The chemical problem at this site was a mixed surface. The target, a transposase IS200-like domain-containing protein from Campylobacterales, presented β-strands on which hydrophobic side chains lay among histidines and exposed backbone, with helical lysines and a glutamate alongside. A binder had to cover the greasy parts without stranding the polar groups. All structures and binding outcomes here came from computational prediction, and none was measured at the bench.

Target sequence: MPRRERITDVGCYHVVCRGVERRNVFLDSDDFEQFLALLKSVKKEFDIIVHSFCLMTNHYHILLETKEDNISLAMKYLNSHYAIYFNKKYKRTGYLWQVRFHSDYLYADNHFKYKIEAS

Starting binder, a 93-residue minibinder: QFDIRIIKVEDLGGSLLRVSLAFLVDGKVVMEMLMYFFWENGPRGFELGLRIIMEELREEVEEGEEISEEDVDEAVEEIMERFEEFDEELEEQ

Predicted starting complex, target first:
Amino acid sequence: MPRRERITDVGCYHVVCRGVERRNVFLDSDDFEQFLALLKSVKKEFDIIVHSFCLMTNHYHILLETKEDNISLAMKYLNSHYAIYFNKKYKRTGYLWQVRFHSDYLYADNHFKYKIEAS
Amino acid sequence: QFDIRIIKVEDLGGSLLRVSLAFLVDGKVVMEMLMYFFWENGPRGFELGLRIIMEELREEVEEGEEISEEDVDEAVEEIMERFEEFDEELEEQ
Repeated sequence: MPRRERITDVGCYHVVCRGVERRNVFLDSDDFEQFLALLKSVKKEFDIIVHSFCLMTNHYHILLETKEDNISLAMKYLNSHYAIYFNKKYKRTGYLWQVRFHSDYLYADNHFKYKIEAS
Repeated sequence: QFDIRIIKVEDLGGSLLRVSLAFLVDGKVVMEMLMYFFWENGPRGFELGLRIIMEELREEVEEGEEISEEDVDEAVEEIMERFEEFDEELEEQ
């Protein structure tokens, strides 16, 4: 199995994280607001630039940029804290998110097409 | 024919915008979504985010309806022009 942490260089990433078994992870507007508050904390605590994001009912996309080799720690913080909130609110136990978030390292060029670095 | 419409842009404060989008195929809305954008970093982040979402839509649009790379480029360019016009209106407020 390829090691994901080999793609942790400083740079721009497209991150996707999905709920386990296609579970809905945003059920009402308060859930969106909680995730947004956590994302703002991640920006500050990990010095992450967030360019854009899309919150869907069972997953999210974030376009972010790191200034340090900390994407794994930042994403762990975000996903863990949201999962704790969600599980408490909806009286759940167990994992909320698929075990590994998907991230694509984006090499900037003028063609918008970014190449995914293979591990 | 694939097309994208900006339905609404909302200023949430703190440089955060919420953009309501509709995606159309042959004039029919096939998807709506909310996309969030921190404009303090310039418009490139929104463009890149939109291109990534469009690429995923292209992979999910099937069965005789293809979204070409040129269609994506045209849609992105239209949205960026519309967004620039909206951004000027925000500054006037």

In the starting model, the binder's third strand paired with the target's, Y36 making a backbone hydrogen bond with target F53 and F38 with target H51. The binder's first helix lay against target H14, H61, L63 and Y114. Each candidate carried one substitution, made on the running best and compared with it.

The model suggested that R44K did not affect recognition of the target. This arginine, in the binder's first helix, had only grazed target Y114, and lysine kept the charge without finding a steady partner. The starting design remained the running best.

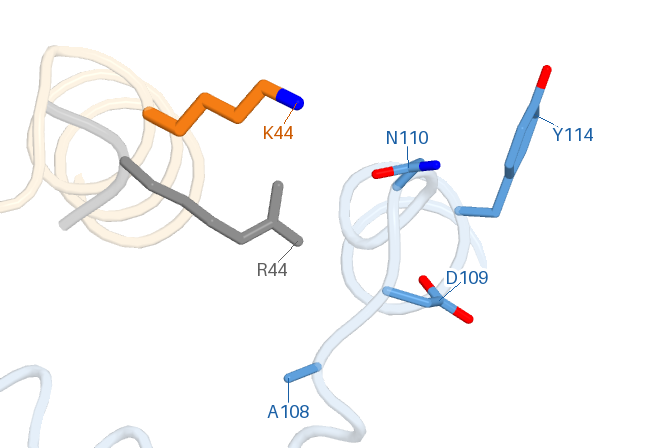
R44K near target A108, D109, N110 and Y114, with the old side chain gray, the new one orange and target residues blue. Throughout, dashed lines are the polar contacts of just the one model drawn; only those that persist from model to model count as bonds in the text.

The E40I form of the binder was predicted to grip the target less tightly, and was dropped. The loop glutamate had formed a salt bridge with target K43, whereas isoleucine made no lasting contact. Losing that charge pair was the likely cost.

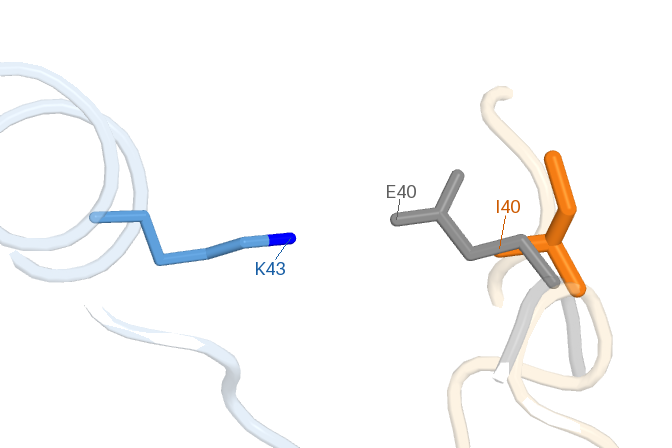
E40I beside target K43.

With F38L, the binder gripped far worse in the prediction, and the candidate was discarded. On the third strand, the phenylalanine had rested against target K43, V50 and F53 while its backbone bonded to H51. The leucine version could not be placed on the target with confidence, so I could only infer that the ring helped seat the strand.

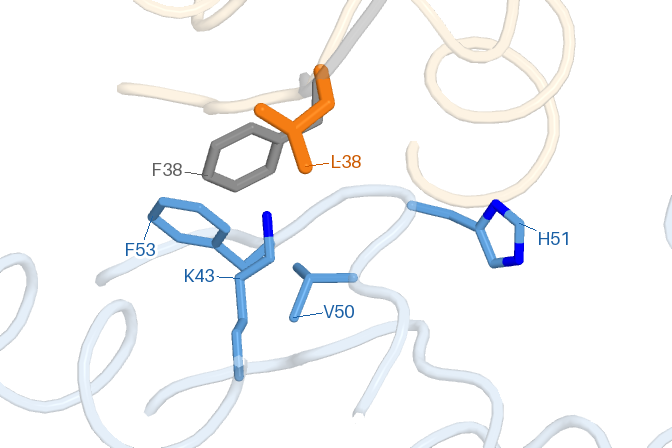
F38L among target K43, V50, H51 and F53.

When L16M modified the second strand, predicted affinity fell, so leucine stayed. Both side chains lay against target L36 and F53, leaving the contacts no help in explaining the loss. Perhaps the branched, less flexible leucine fitted more snugly.

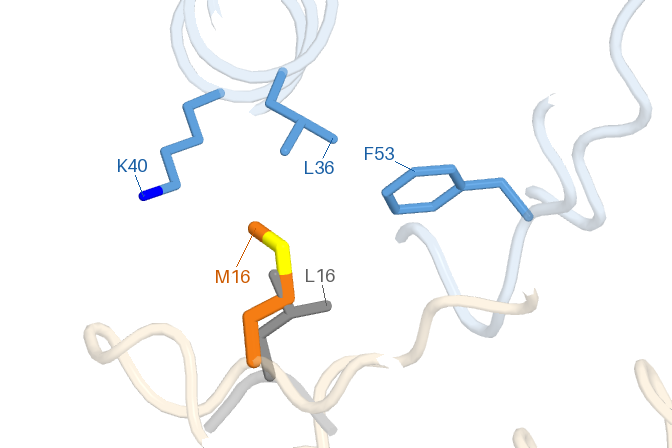
L16M with target L36, K40 and F53.

Under R51Q, computed affinity did not move appreciably. The arginine on the first helix had no steady partner, and glutamine merely brushed target Y114. The charge seemed dispensable, and the running best was unchanged.

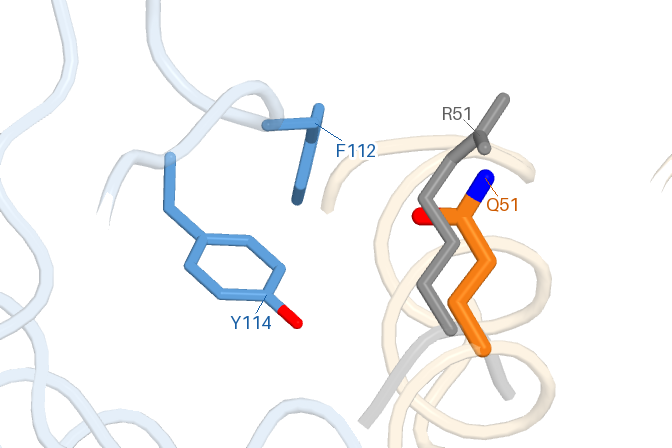
R51Q near target F112 and Y114.

Modeling suggested that, upon R44N, the binder retained its affinity. The short, neutral asparagine gave up arginine's glancing contact with target Y114, so neither length nor charge appeared important here. It was not adopted.

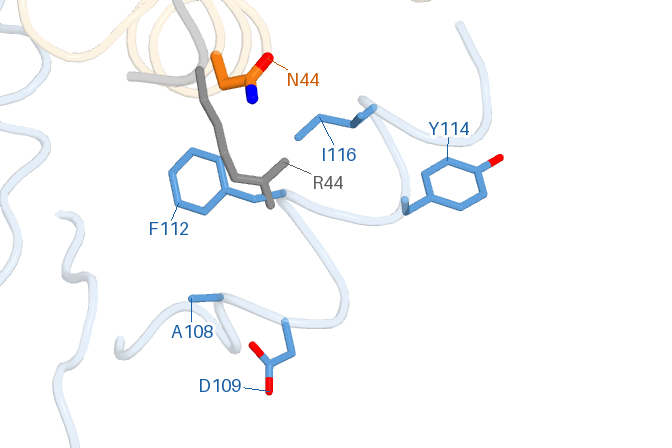
R44N near target D109, F112 and Y114.

The model indicated that D73Y left recognition much as it was. Neither aspartate nor tyrosine engaged the target steadily from this position on the binder's second helix, and the aspartate stayed.

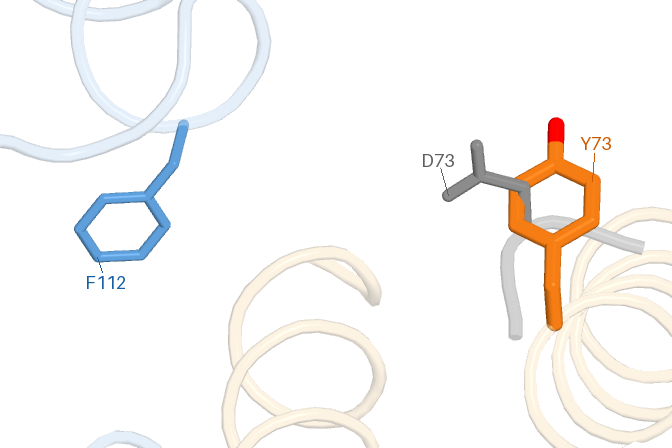
D73Y with target F112.

The F46Y form was expected to grip just about as tightly, and was not kept. This first-helix ring made no sustained contact with the target, with or without a hydroxyl.

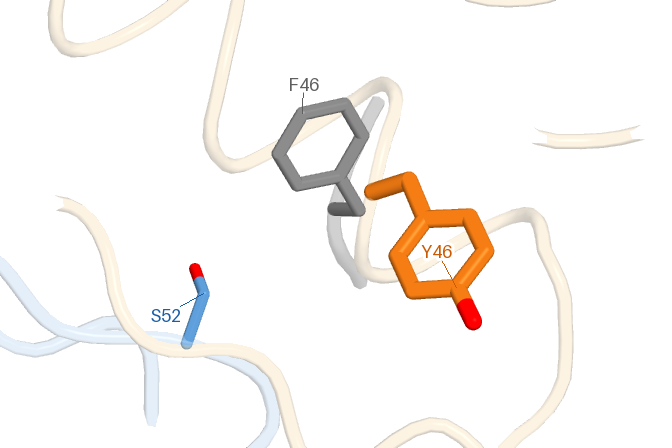
F46Y with target S52.

With I53Y, the modeled grip was again about the same. The isoleucine, further along that helix, had leaned on target H61. Tyrosine kept that contact, reached target F53 and C54, and hydrogen-bonded to S52. The extra contacts brought no net gain, possibly because accommodating a large ring with a polar tip carried its own cost. Isoleucine remained.

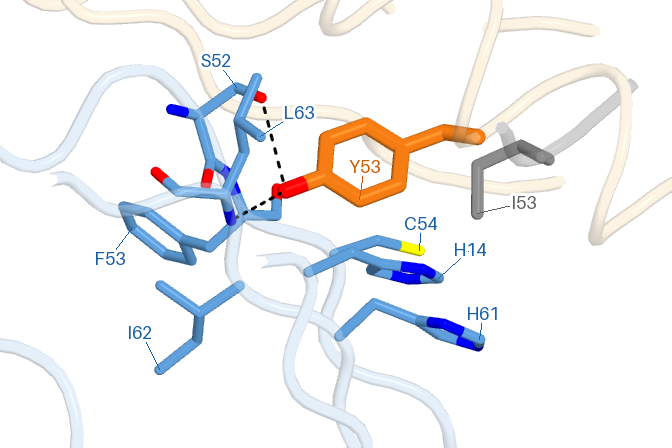
I53Y among target S52, F53, C54 and H61.

With R44Y in place, predicted affinity held steady. Tyrosine settled against target Y114, which arginine had only skimmed, yet even this aromatic contact did not displace the running best. Basic, neutral polar and aromatic side chains had all fared alike at binder position 44.

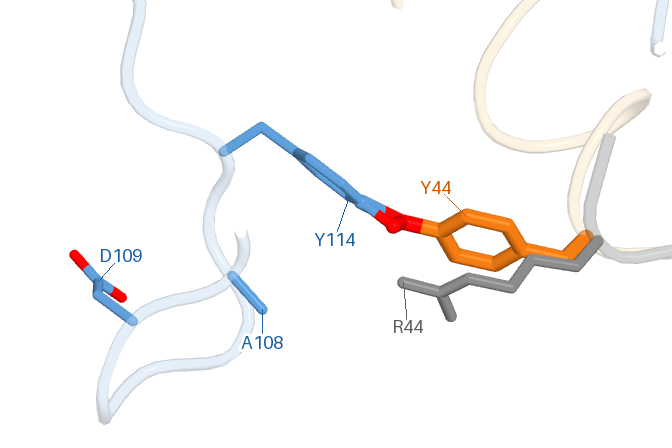
R44Y near target A108, D109 and Y114.

Under E69P, computed affinity stayed roughly level, and the proline was not taken forward. Neither residue touched the target steadily from the second helix. Elsewhere, binder M31 met target M56 and binder E60 formed a salt bridge with target R18, to no evident benefit.

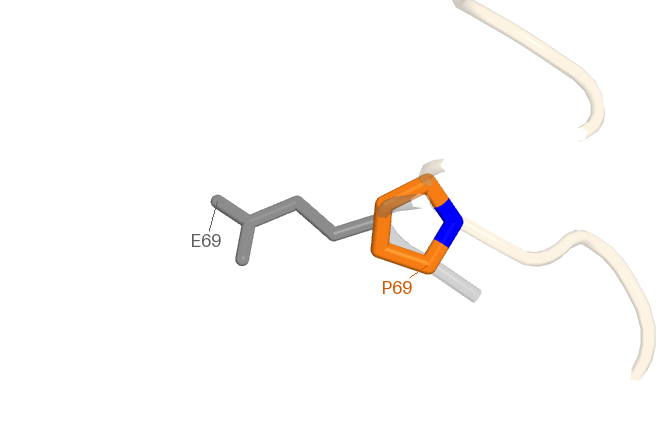
E69P, with the old binder laid onto the new pose and no target residue close enough to draw.

Modeling suggested that, upon F37Y, the binder gained affinity, and this candidate became the running best. Both rings, on the third strand, made only marginal contact with target H51 and S52. Meanwhile, target L36 exchanged its contact with binder L16 for one with binder Y36. A small adjustment of the strand may have helped, but the contacts did not really account for the gain.

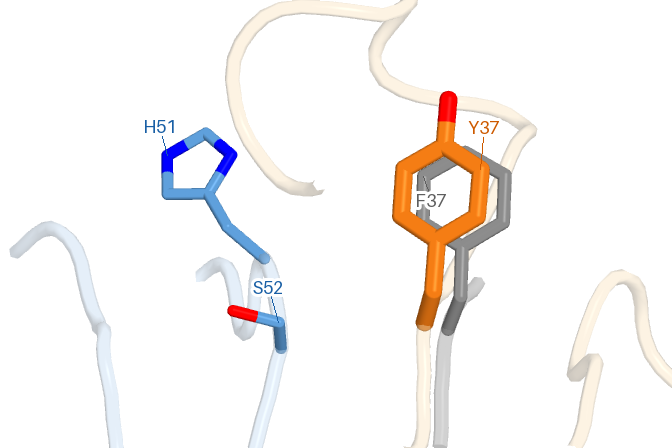
F37Y beside target H51 and S52.

The model suggested that E59D made no real difference to recognition. Shortening this first-helix acid preserved its charge, and neither version held on to the target. The running best kept glutamate.

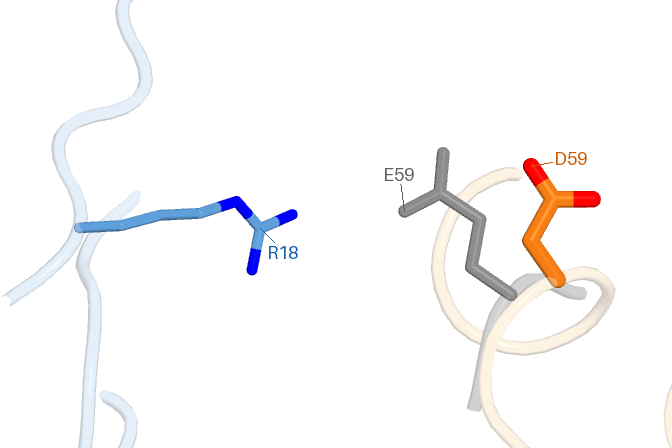
E59D with target R18.

The G49M form was predicted to grip more tightly, and took over as the running best. Glycine, in the first helix, had scarcely reached target S52 and L63. Methionine lay against S52, F53, H61, I62 and L63, apparently filling a vacant space with a flexible, nonpolar chain. It also generally favors helix more than glycine does. Nearby, binder M35 gained contact with target C54, and the backbone hydrogen bond to target S52 passed from binder G45 to binder Y36.

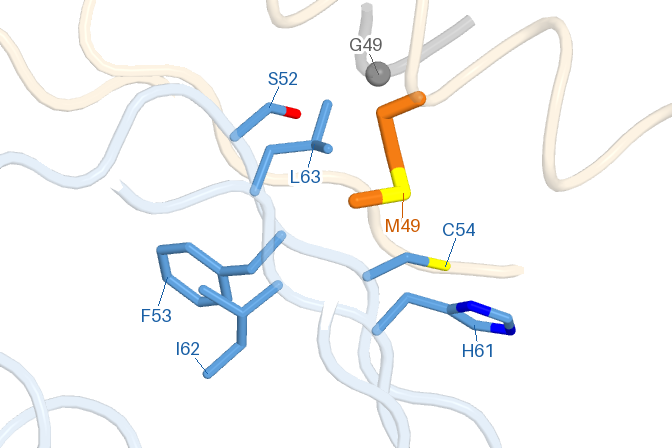
G49M among target S52, F53, H61, I62 and L63.

With M35I, the predicted grip was better again, and the substitution joined F37Y and G49M in the running best. Methionine had pressed on target C54 from the third strand, while isoleucine only brushed S52, F53 and C54. Binder R44 also picked up target F112. Since direct packing at position 35 had loosened, the gain may have come from isoleucine's β-branched shape, which suits a strand.

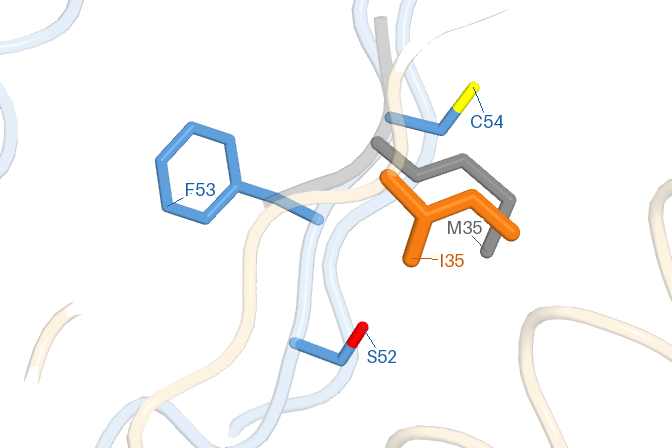
M35I beside target S52, F53 and C54.

When M49G restored the original glycine, computed affinity fell. Methionine's packing against target S52, F53, C54, H61, I62 and L63 shrank to faint contacts with S52 and L63, and the hydrogen bond to S52 returned from binder Y36 to G45. Methionine thus still mattered with I35 present, and it stayed.

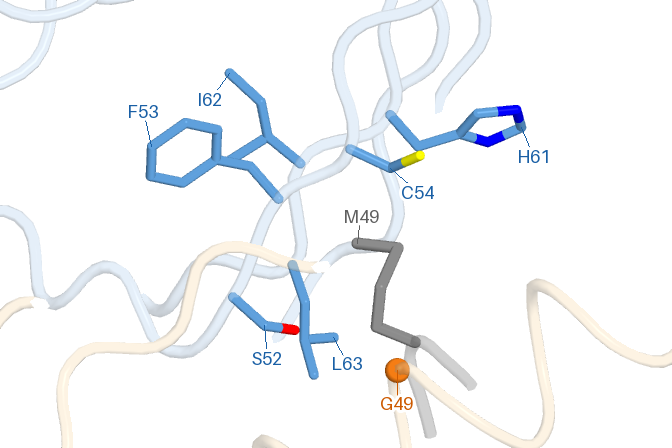
M49G among target S52, F53, C54, H61, I62 and L63.

Under I52F, predicted affinity hardly moved, and isoleucine was retained. On the first helix it had contacted target H14, to which phenylalanine added L106 and Y114. Binder I35 gained target C54, but binder L16 lost target F53, and binder G45 again replaced Y36 as partner to target S52. The gains and losses may simply have canceled.

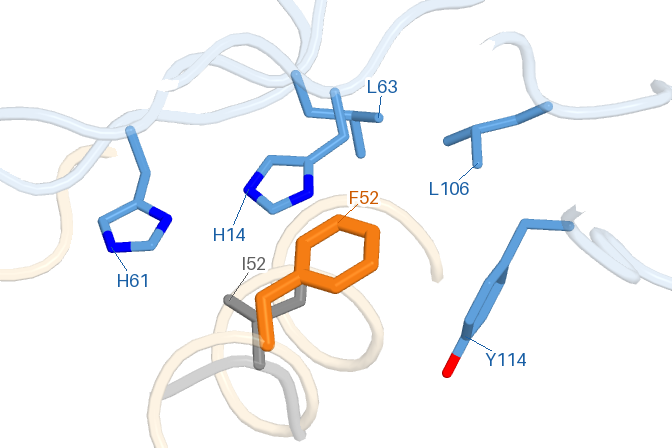
I52F among target H14, L106 and Y114.

Modeling suggested that, upon M49Y, the binder lost a great deal of affinity, so methionine remained. Tyrosine still met target S52, F53, H61 and L63, but no longer C54 or I62. Binder Y36 lost its hydrogen bond to target S52, binder R44 lost target F112, and binder I53 lost target C54. I inferred that a space glycine left underfilled could take a pliable chain, whereas a rigid, hydroxyl-tipped ring disturbed the surrounding interface.

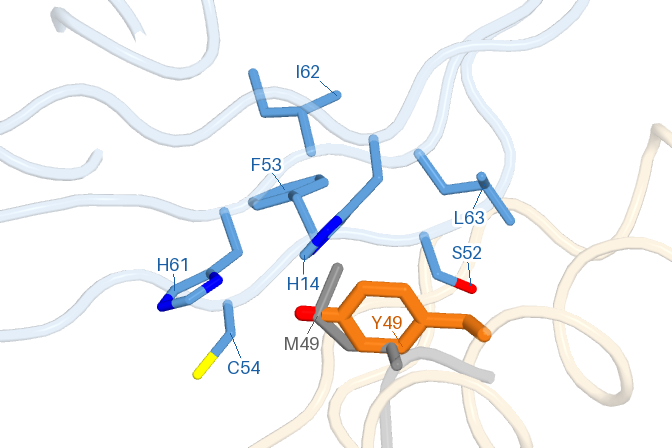
M49Y among target S52, F53, C54, H61, I62 and L63.

The model suggested that F38L, now made on the improved running best, hindered recognition, and it was discarded. Leucine preserved the backbone bond with target H51 and the packing against V50, but lost phenylalanine's contacts with K43 and F53. Binder L16 also let go of target L36, and binder R44 of target F112. The penalty was milder than before, perhaps because the rest of the interface now held the pose, but leucine seemed too small to span this patch.

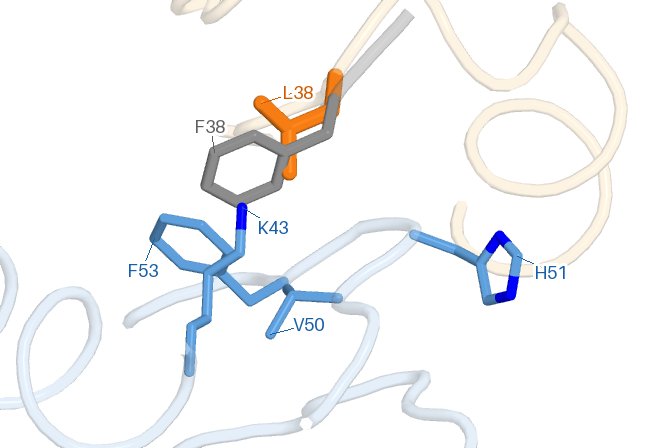
F38L among target K43, V50, H51 and F53.

The best design overall carried M35I+F37Y+G49M. It was predicted to bind far better than the start, with a confidently modeled interface.

Final sequence: QFDIRIIKVEDLGGSLLRVSLAFLVDGKVVMEMLIYYFWENGPRGFELMLRIIMEELREEVEEGEEISEEDVDEAVEEIMERFEEFDEELEEQ

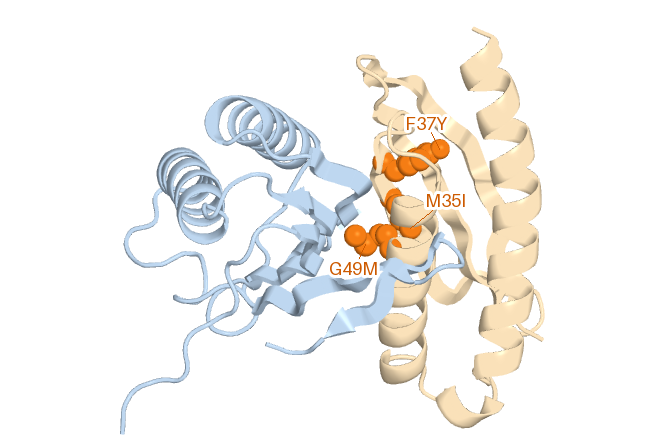
The whole final complex, with the target pale blue, the binder pale orange and side chains that differ from the start as orange spheres.

Taken together, the predictions favored a binder that paired a strand with target residues 51 to 53 and packed hydrophobic side chains around that pairing. On the binder, this meant phenylalanine at 38 to span target K43, V50 and F53, leucine at 16 against target L36 and F53, and flexible methionine at 49 between target S52 and L63. Isoleucine at 35 and tyrosine at 37 helped, perhaps indirectly. Glutamate was preferred to isoleucine at 40, although its salt bridge was not among the final model's contacts. Binder Y36, L48 and the polar R18, N41 and E56 also contacted the target in that model, but were never varied.

The substitutions to avoid, by these predictions, were leucine at 38, methionine at 16, isoleucine at 40, and either glycine or tyrosine at 49. Aromatic rings at binder positions 44, 52 and 53 added contact without improving predicted binding, so the fit of a side chain appeared to matter more than how much of the target it reached.